Covering the Turn of a Helix-Turn-Helix Protein: A Worked Example in Antibody Design

A helix-turn-helix protein offers an antibody a small and mostly polar surface. The target here is a DNA-binding helix-turn-helix protein from Oscillospiraceae, and the sequence used may be a single domain of it. The site combines parts of its helices with two loops. Basic residues (R16, K17, R19, R42) lie close to acidic ones (D10, E20, E44), so a charge that suits one neighbor may offend the next. Between them are the amides N45, N46 and Q48, the aromatic ring of Y41, and a few greasy side chains, chiefly V8, L13 and V47. A binder must satisfy the charges and amides while covering what little nonpolar surface there is.

The target sequence is: MDMGSGQVFDFGLRLRKLRENKHLSQEELGKRVGVTKGSIYRYENNVQSPSLETARKLAVVLGTTLDNLAGLEDGVVIRLPNLSEAEEAALREFIRRFIS

The binder is an antibody Fv, with a heavy chain (HC) and a light chain (LC). Residues are numbered sequentially along each chain, not by an antibody numbering scheme. The starting design is: VH: QVQLQQSDAELVKPGASVKISCKASGYGSTDYAMHWVKQKPEQGLEWIGYIDPFEGDIKYNEKFKGKATLTADKSSSTAYMQLNSLTSEDSAVYFCKMRFAGYWGQGTTLTVSS VL: DIVMTQSQKFMSTSLGNRVSVTCKASQNIENTVAWFQQKPGQSPKTLIYSASTRYSGVPDRFTGSGSGTDFTLTINNVQSEDLAEYFCQQALNLQGTFGGGTKLEIK

The two are predicted to dock like this:
Amino acid sequence: MDMGSGQVFDFGLRLRKLRENKHLSQEELGKRVGVTKGSIYRYENNVQSPSLETARKLAVVLGTTLDNLAGLEDGVVIRLPNLSEAEEAALREFIRRFIS
Amino acid sequence: QVQLQQSDAELVKPGASVKISCKASGYGSTDYAMHWVKQKPEQGLEWIGYIDPFEGDIKYNEKFKGKATLTADKSSSTAYMQLNSLTSEDSAVYFCKMRFAGYWGQGTTLTVSS
Amino acid sequence: DIVMTQSQKFMSTSLGNRVSVTCKASQNIENTVAWFQQKPGQSPKTLIYSASTRYSGVPDRFTGSGSGTDFTLTINNVQSEDLAEYFCQQALNLQGTFGGGTKLEIK
Repeated sequence: MDMGSGQVFDFGLRLRKLRENKHLSQEELGKRVGVTKGSIYRYENNVQSPSLETARKLAVVLGTTLDNLAGLEDGVVIRLPNLSEAEEAALREFIRRFIS
Repeated sequence: QVQLQQSDAELVKPGASVKISCKASGYGSTDYAMHWVKQKPEQGLEWIGYIDPFEGDIKYNEKFKGKATLTADKSSSTAYMQLNSLTSEDSAVYFCKMRFAGYWGQGTTLTVSS
Repeated sequence: DIVMTQSQKFMSTSLGNRVSVTCKASQNIENTVAWFQQKPGQSPKTLIYSASTRYSGVPDRFTGSGSGTDFTLTINNVQSEDLAEYFCQQALNLQGTFGGGTKLEIK
């Protein structure tokens, strides 16, 4: 295993990538979230972190979860409430076969 | 693991121009703001400017306006700095770096010699 | 223009000691300061950003503190590989002004 393949979460890069994918300028994102362009700069450069309130707004505007924005989520998460145990087991087996 | 690879050392004559490259590779290969910094052997670090291809922003330290020209090629993830009208005062090591607190290139030594 | 001042140009210490490198901003820059390490013959490496947040892969013996105008990089349990020059940089604006540097020597 290549030990150099370990990935460290970089909040600034995650934020910038999400913003670029939405085709928003730093100024436009700032306006939608209620912070200055300078604040978005600093978040994306990892020299200042947003407040929790601002991070929630960023996640909403960028169409993502707070967990994804904050690097707490790896892979795809699907929430399927109200499954029976049999249904859950069947779905888990399907996903396992499909992904592997 | 973003990596920044700069072009090789240059030896040039006064009055010439040189173009230093900085190629980014790694995470996402997205176009980031690229900063340029000058370091002379007996002196500290000086910020030259930055270019952000996505924002369309280019900013220069007033000291380097007219001396440095920053460009970027988004398709190759390569930023460039051209230094014009070279004098011995331009002899230095030049670094690219991604973001303020990010990754640094290995440096490109420029020697201006008559 | 925001001036970043590192009042001590040279510092000397012994292995295992604690040393503190200071940096003063000419105006309030909140916590928008970064610290860099440059070993002889190498490019700078980021140590600290946002005044106190360690960059990826930086040992926990490096800590940053301060806000406003007065900032400190503290190196606990100094190791031989910490022989380097240390710079601060303000990140409040794009100008990104550097301090003059502090060279750390180790006996």

In the starting model, HC D52 formed a salt bridge with target R16, HC E55 with R19, HC D57 with K37, and HC R99 with D10. HC F100 packed against N45 and V47, and the light chain covered the loop around N46 to Q48. Nothing here was measured in a laboratory: the structures and the binding outcomes alike are computational predictions. Each trial below was compared with the incumbent, the best design up to that point.

Trial 1 made two replacements in the third heavy-chain loop, HC A101->P and HC Y103->Q. The affinity conferred by the pair was predicted to trail that of the incumbent, which was kept. In the incumbent, A101 made only slight contact with target N45 and V47, and Y103 had no stable partner. The model did not place either new side chain reliably. Proline stiffens the backbone, which may have disturbed the loop, but the two replacements were not separated and the contacts do not settle the matter.

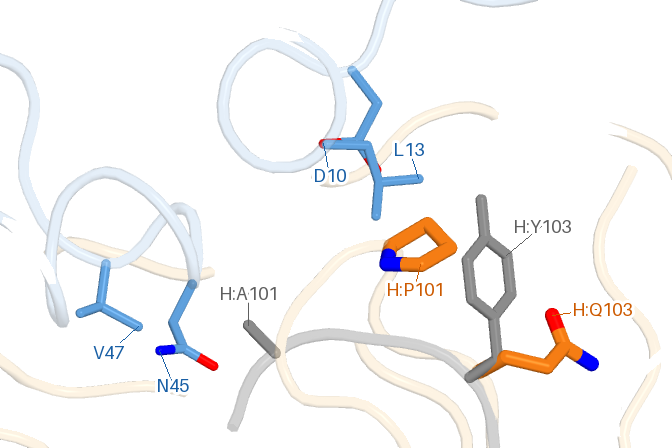
HC A101->P and HC Y103->Q laid onto the earlier design's pose, near target D10, L13, N45 and V47, with old side chains in gray, new ones in orange and target residues in blue. In every panel, a dashed line is a polar contact in that particular model; the text follows the consensus of the predictions, so the two can differ.

Trial 2 made three replacements: HC D31->Y in the first heavy-chain loop, with HC R99->H and HC F100->Y in the third. The interface of this variant was predicted to be better than the incumbent's, and all three were carried forward. D31 had reached target R16 through its backbone; Y31 lightly touched R16 and E20. H99 gave up the salt bridge of R99 with D10 but hydrogen-bonded to both D10 and N46 and still packed on N45. Y100 kept its packing on V47. Elsewhere, HC Y27 now packed on K17, HC H35 hydrogen-bonded to N45 and HC Y50 packed on Y41, while LC T32 lost its packing on R42. One reasonable inference is that uncharged, polar aromatic side chains suit this mixed surface, though the credit cannot be divided among the three.

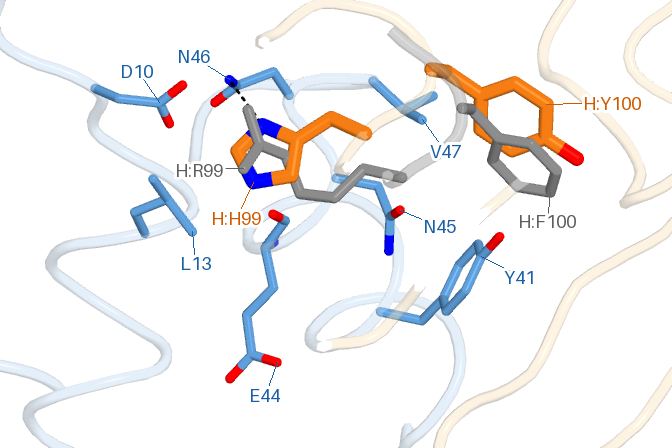
HC R99->H and HC F100->Y, with target D10, L13, Y41, E44, N45, N46 and V47.

Trial 3 replaced a small residue in the first heavy-chain loop, HC A33->Y. The complex between the target and this variant was predicted to be about as tight as the incumbent's, so the replacement was not carried forward. A33 had merely brushed target R16. Y33 did much more, hydrogen-bonding to R16, Q26 and E44 and packing on R16, Y41, E44 and N45. At the same time, HC A101 lost its packing on N46 and HC Y103 its packing on L13. Those losses may have offset the new contacts.

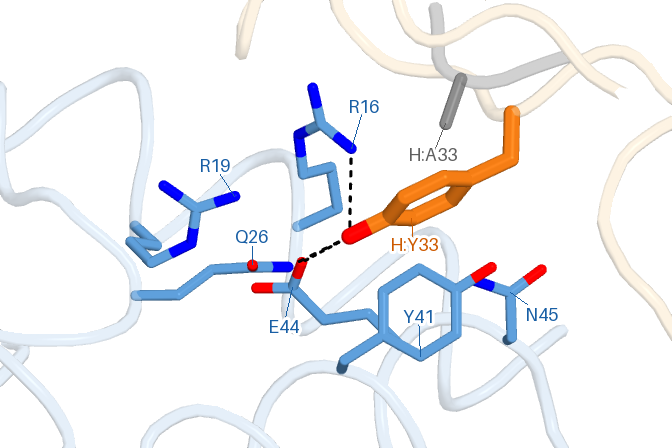
HC A33->Y, with target R16, R19, Q26, Y41, E44 and N45.

Trial 4 joined HC E55->Y, in the second heavy-chain loop, to HC Y103->F, in the third. Under these replacements, binding to the target was predicted to be better, and both were carried forward. E55 had formed a salt bridge with target R19, packed on S25 and Q26, and hydrogen-bonded to the backbone of Q26. Y55 kept a hydrogen bond to R19 and the packing on Q26. F103 packed on V8, D10 and L13, where Y103 had packed on L13 alone. LC S50 and LC T53 also gained contacts with Q48 and S49, while HC Y27, H35 and Y50 lost theirs with K17, N45 and Y41. Phenylalanine's nonpolar ring plausibly suits V8 and L13, but the trial does not show which replacement mattered more.

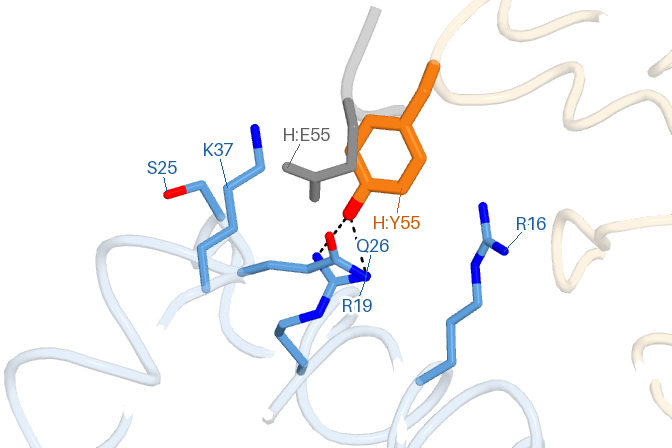
HC E55->Y, with target R16, R19, S25, Q26 and K37.

Trial 5 combined HC Y27->F, HC Y100->L and LC E30->I. The affinity conferred by the three was predicted to fall far short of the incumbent's, and none was kept. Y27 had no stable partner at this stage. Y100 packed on target V47 and shared a backbone-to-backbone hydrogen bond with N45, and LC E30 formed a salt bridge with R42 and a hydrogen bond to Q48. The model gave no trustworthy placement for the new side chains. Isoleucine cannot carry the negative charge that faced R42, which may have contributed, but the changes at 27 and 100 came with it.

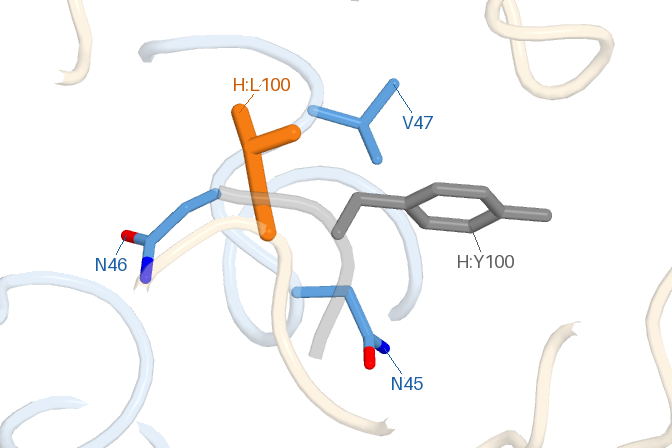
HC Y100->L, with target N45, N46 and V47.

Trial 6 made a single replacement in the third light-chain loop, LC L92->F. The interface of this variant was predicted to be better than the incumbent's, and F92 was carried forward. Its own contacts hardly account for that: leucine and phenylalanine alike made only a glancing contact with target R42. What changed was at a distance, where HC Y31 now packed on R16 and E20. The benefit belongs to this replacement, since nothing else was altered, but its cause remains unclear.

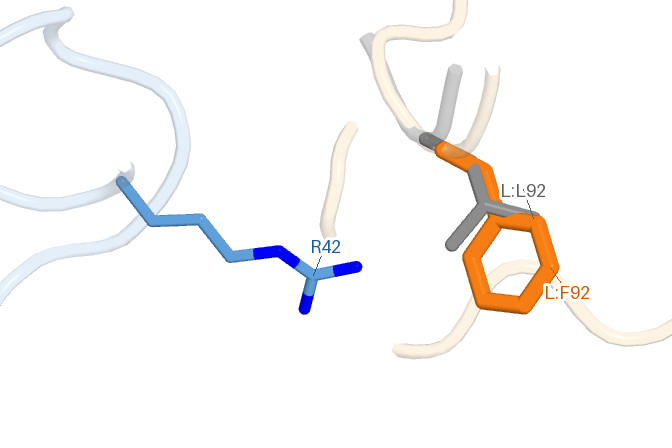
LC L92->F, with target R42.

Trial 7 again made the replacement HC A33->Y, now in a background that included HC Y55, HC F103 and LC F92. The complex between the target and this variant was predicted to be tighter than the incumbent's, and Y33 was carried forward. A33 had only grazed target R16 and N45. Y33 hydrogen-bonded to Q26 and packed on Y41, E44 and N45. HC Y27 also hydrogen-bonded to the backbone of L13, the backbone of HC Y32 to R16, and HC Y55 packed on E20. A large aromatic side chain can cover surface that alanine cannot reach. Since the same replacement had brought no clear change earlier, its value probably depends on its neighbors.

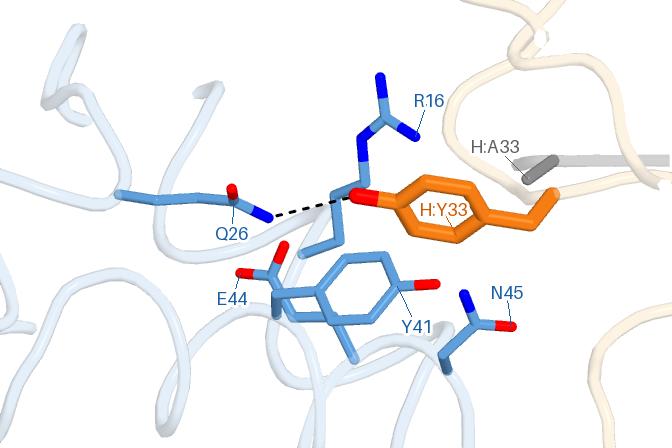
HC A33->Y in the later background, with target R16, Q26, Y41, E44 and N45.

Trial 8 changed one residue in the second light-chain loop, LC S50->R. Under this replacement, binding to the target was predicted to be far worse, and serine was retained. S50 packed on target Q48 and hydrogen-bonded to the backbone of S49. No reliable position emerged for the arginine. It is much larger than serine and charged, and the likeliest reading is that the space beside Q48 and S49 does not accommodate it.

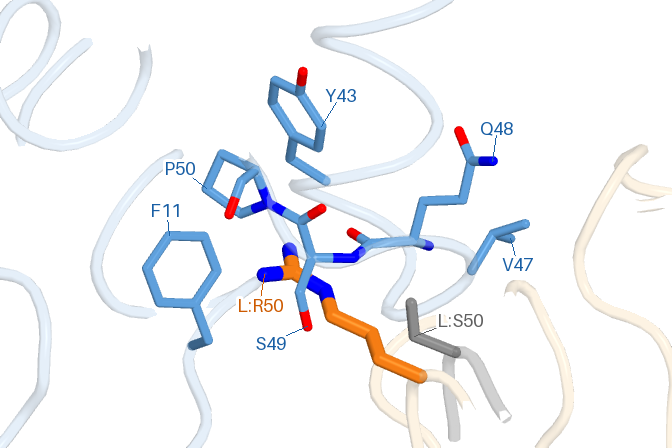
LC S50->R laid onto the earlier design's pose, near target F11, Y43, V47, Q48, S49 and P50.

Trial 9 altered three residues of the third heavy-chain loop: HC H99->R, HC Y100->T and HC G102->A. The affinity conferred by this set was predicted to trail the incumbent's by a wide margin, and none was kept. H99 hydrogen-bonded to target D10 and N46 and packed on G12, L13, N45 and N46. Y100 packed on N45 and V47 and held N45 through backbone hydrogen bonds. G102 lay lightly against D10 and N46. The new side chains could not be placed with confidence. Threonine offers far less surface than tyrosine, a possible contributor, though the three effects remain entangled.

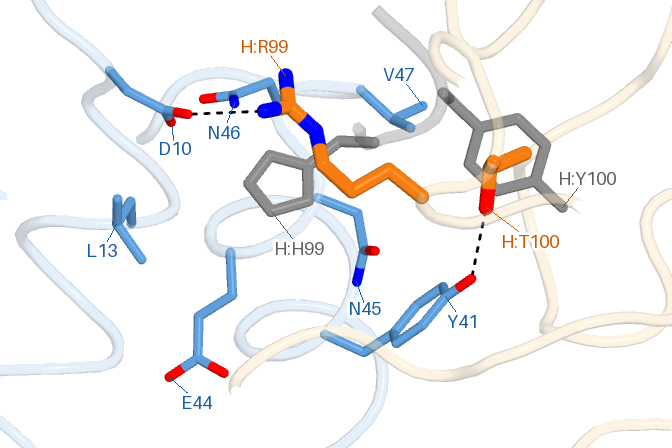
HC H99->R and HC Y100->T, with target D10, L13, Y41, E44, N45, N46 and V47.

Trial 10 tested position 100 by itself, with HC Y100->N. The interface of this variant was predicted to be much worse than the incumbent's, and tyrosine stayed. N100 still packed on target V47, but the packing on N45 and the backbone hydrogen bonds with N45 were gone. A new contact between LC L94 and Y41 did not make up for them. Asparagine is polar but small and has no ring, so it probably cannot fill tyrosine's place.

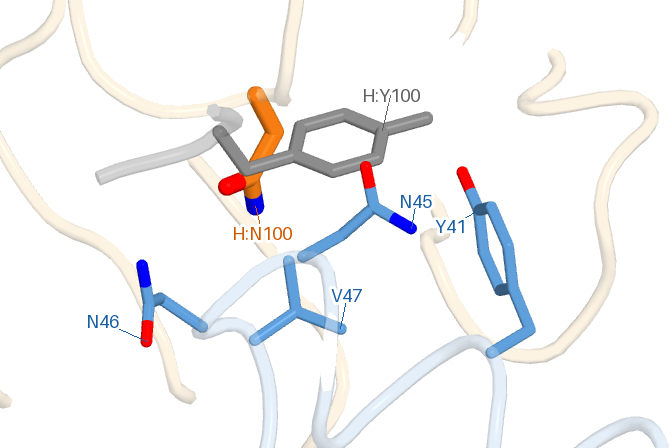
HC Y100->N, with target Y41, N45, N46 and V47.

Trial 11 paired HC A101->L with LC S50->W. The complex between the target and this variant was predicted to be far weaker than the incumbent's, and neither replacement was kept. The backbone of A101 hydrogen-bonded to target N46, and S50 made its usual contacts with Q48 and S49. Neither new side chain settled into a dependable position. Both are much bulkier than the residues they replaced, so crowding is a fair suspicion, but the trial cannot say at which position.

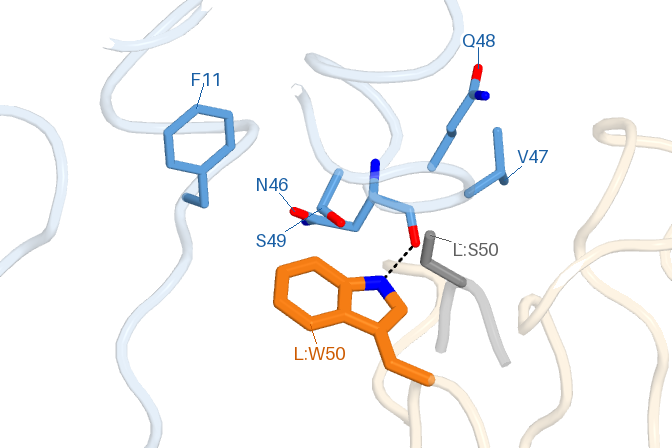
LC S50->W, with target F11, N46, V47, Q48 and S49.

Trial 12 changed two residues of the second heavy-chain loop, HC D52->T and HC Y55->H. Under these replacements, binding to the target was predicted to be far worse, and both were dropped. D52 formed a salt bridge with target R16, and Y55 hydrogen-bonded to E20 and packed on it. The model was too uncertain to show what the new residues did. Threonine has no charge with which to answer R16, which may explain part of the loss; the share due to histidine is unknown.

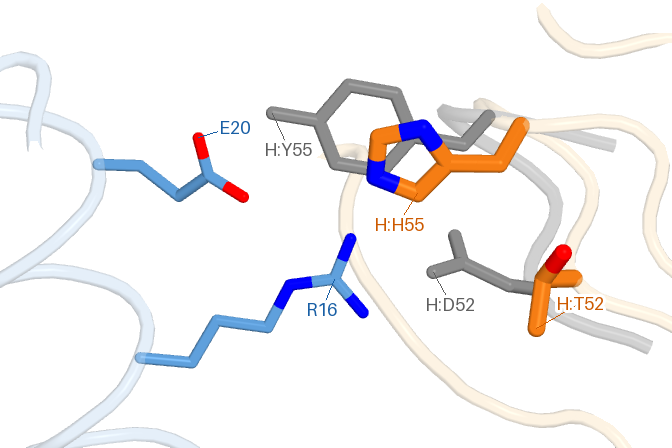
HC Y55->H and HC D52->T laid onto the earlier design's pose, near target R16 and E20.

Trial 13 exchanged aromatic residues for other aromatics, HC F54->Y and HC Y100->W. The affinity conferred by the pair was predicted to equal the incumbent's, more or less, and the incumbent stood. At position 54, both residues only skimmed the target, near R16. W100 kept all of tyrosine's contacts with N45 and V47 and added a hydrogen bond to Y41. It seems that a large aromatic side chain at position 100 can preserve the interface even when it is not tyrosine.

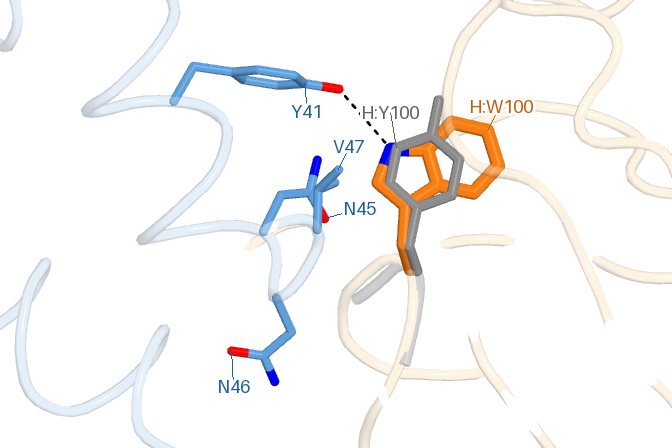
HC Y100->W, with target Y41, N45, N46 and V47.

Trial 14 removed a single hydroxyl group, with HC Y55->F. The interface of this variant was predicted to be much worse than the incumbent's, and tyrosine was retained. F55 still packed on target E20, and on R16 as well, but the hydrogen bond to E20 disappeared. HC Y31 also lost its packing on K17, and HC Y32 its packing on L13. Since phenylalanine keeps the ring and lacks only the hydroxyl, that polar group is probably what E20 needs here.

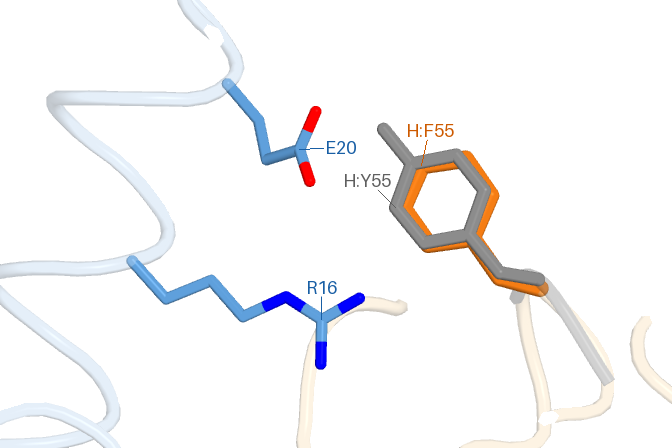
HC Y55->F, with target R16 and E20.

Trial 15 combined HC Y33->P, HC Y100->W and LC Y55->F. The complex between the target and this variant was predicted to be far weaker than the incumbent's, and none of the three was kept. Y33 hydrogen-bonded to target Q26 and packed on Y41, E44 and N45, while LC Y55 hydrogen-bonded to D10 and packed on it. No dependable arrangement was found for the replacements. Tryptophan at 100 had been tolerated alongside HC Y54, so the other two changes are the likelier sources of harm. Proline lacks tyrosine's ring and hydroxyl, and phenylalanine lacks the hydroxyl facing D10.

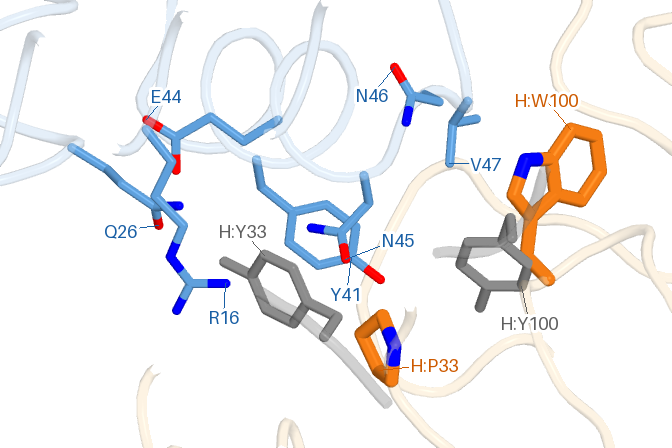
HC Y100->W and HC Y33->P, with target R16, Q26, Y41, E44, N45, N46 and V47.

Trial 16 made the replacements HC Y32->V, HC F54->W and LC F92->L, the last restoring the starting residue. Under this set, binding to the target was predicted to be far worse, and the incumbent was kept. Y32 had packed on target L13 and hydrogen-bonded to R16 through its backbone; V32 made only faint contact with either. W54 still touched the target lightly, and the backbone of L92 gained a hydrogen bond to R42. HC Y31 and Y33 gained contacts, but HC Y27 lost its hydrogen bond to the backbone of L13, and H99 its contacts with G12 and N46. Valine's smaller side chain may cover L13 poorly, although the trial does not isolate it.

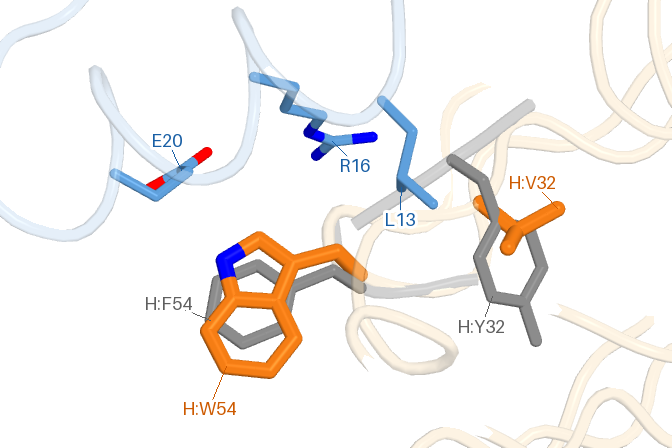
HC Y32->V and HC F54->W, with target L13, R16 and E20.

Trial 17 paired HC G102->K with LC Y49->H. The affinity conferred by the two was predicted to be far below the incumbent's, and neither was carried forward. G102 rested lightly near target D10 and N46, and Y49 packed on N46. The replacements had no well-defined placement. A positive lysine near D10 might have been expected to help, so charge alone does not account for the result, and the contacts offer no firmer explanation.

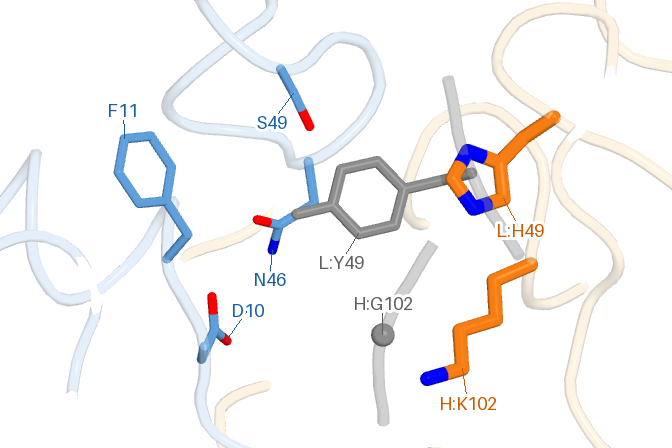
LC Y49->H and HC G102->K, with target D10, F11, N46 and S49.

Trial 18 replaced one tyrosine in the first heavy-chain loop, HC Y31->S. The interface of this variant was predicted to be much worse than the incumbent's, and tyrosine was kept. Y31 packed on target R16, K17 and E20. S31 packed on R16 alone, hydrogen-bonded to E20, and reached R16 through its backbone. HC Y55 exchanged its hydrogen bond to E20 for one to R19, and HC Y27 and Y32 lost hydrogen bonds to L13 and R16. Serine can form polar contacts but is too small to cover what tyrosine covered, which probably outweighed the gains.

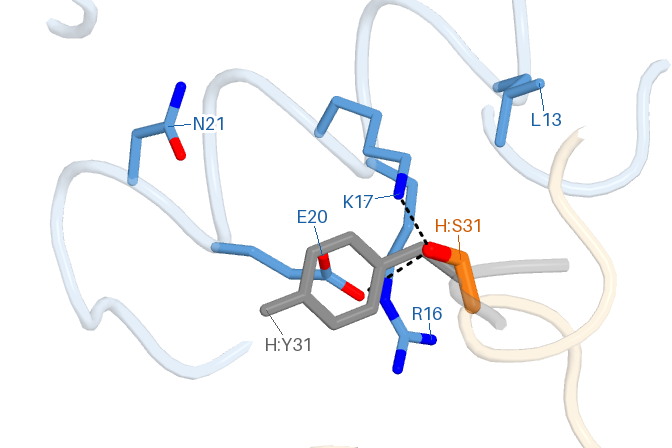
HC Y31->S, with target L13, R16, K17, E20 and N21.

The best design overall was therefore the one reached in trial 7. It carries HC D31->Y, A33->Y, E55->Y, R99->H, F100->Y and Y103->F, together with LC L92->F, and it was predicted to bind far better than the starting design. Its sequence is: VH: QVQLQQSDAELVKPGASVKISCKASGYGSTYYYMHWVKQKPEQGLEWIGYIDPFYGDIKYNEKFKGKATLTADKSSSTAYMQLNSLTSEDSAVYFCKMHYAGFWGQGTTLTVSS VL: DIVMTQSQKFMSTSLGNRVSVTCKASQNIENTVAWFQQKPGQSPKTLIYSASTRYSGVPDRFTGSGSGTDFTLTINNVQSEDLAEYFCQQAFNLQGTFGGGTKLEIK

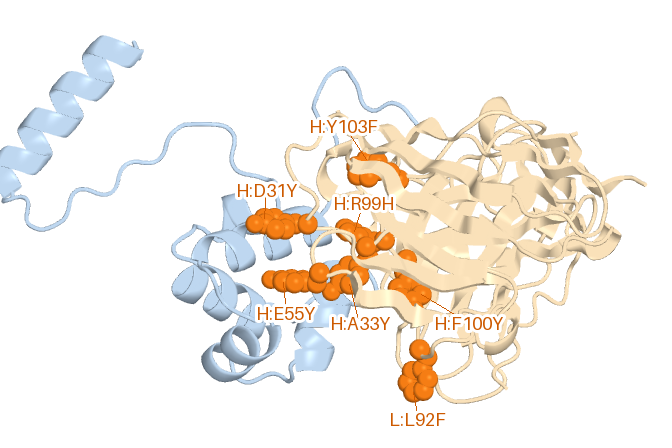
The whole final complex, with the target in pale blue, the binder in pale orange, and the side chains that differ from the start shown as orange spheres.

Taken together, the predictions favor a binder that meets this target with polar aromatic side chains, supported by a few well-placed charges. Tyrosine at HC 31 covers R16, K17 and E20, and serine was a poor substitute. Tyrosine at HC 33 reaches Q26, Y41, E44 and N45, with a benefit that seems to depend on its surroundings. HC 55 needs both the ring and the hydroxyl of tyrosine, to pack on E20 and hydrogen-bond to it. HC 100 needs a large aromatic residue against N45 and V47: asparagine alone was costly, while tryptophan was tolerated in one pairing.

Other preferences are less certain, because the evidence comes from combined replacements. They include histidine at HC 99 for D10 and N46, phenylalanine at HC 103 near V8 and D10, tyrosine at HC 32 against L13, aspartate at HC 52 opposite R16, and, on the light chain, glutamate at 30 opposite R42 and tyrosine at 55 against D10. Phenylalanine at LC 92 was favored on its own, for reasons the contacts do not reveal.

What to avoid follows from the same trials. LC 50 should stay small, since arginine there was strongly disfavored and tryptophan failed in a pair. HC 101 and 102 are best left as alanine and glycine until single replacements say otherwise. The broader lesson is that a new polar contact does not by itself repay the loss of a well-fitted aromatic side chain, and that a replacement with little effect in one background may deserve a second trial in another.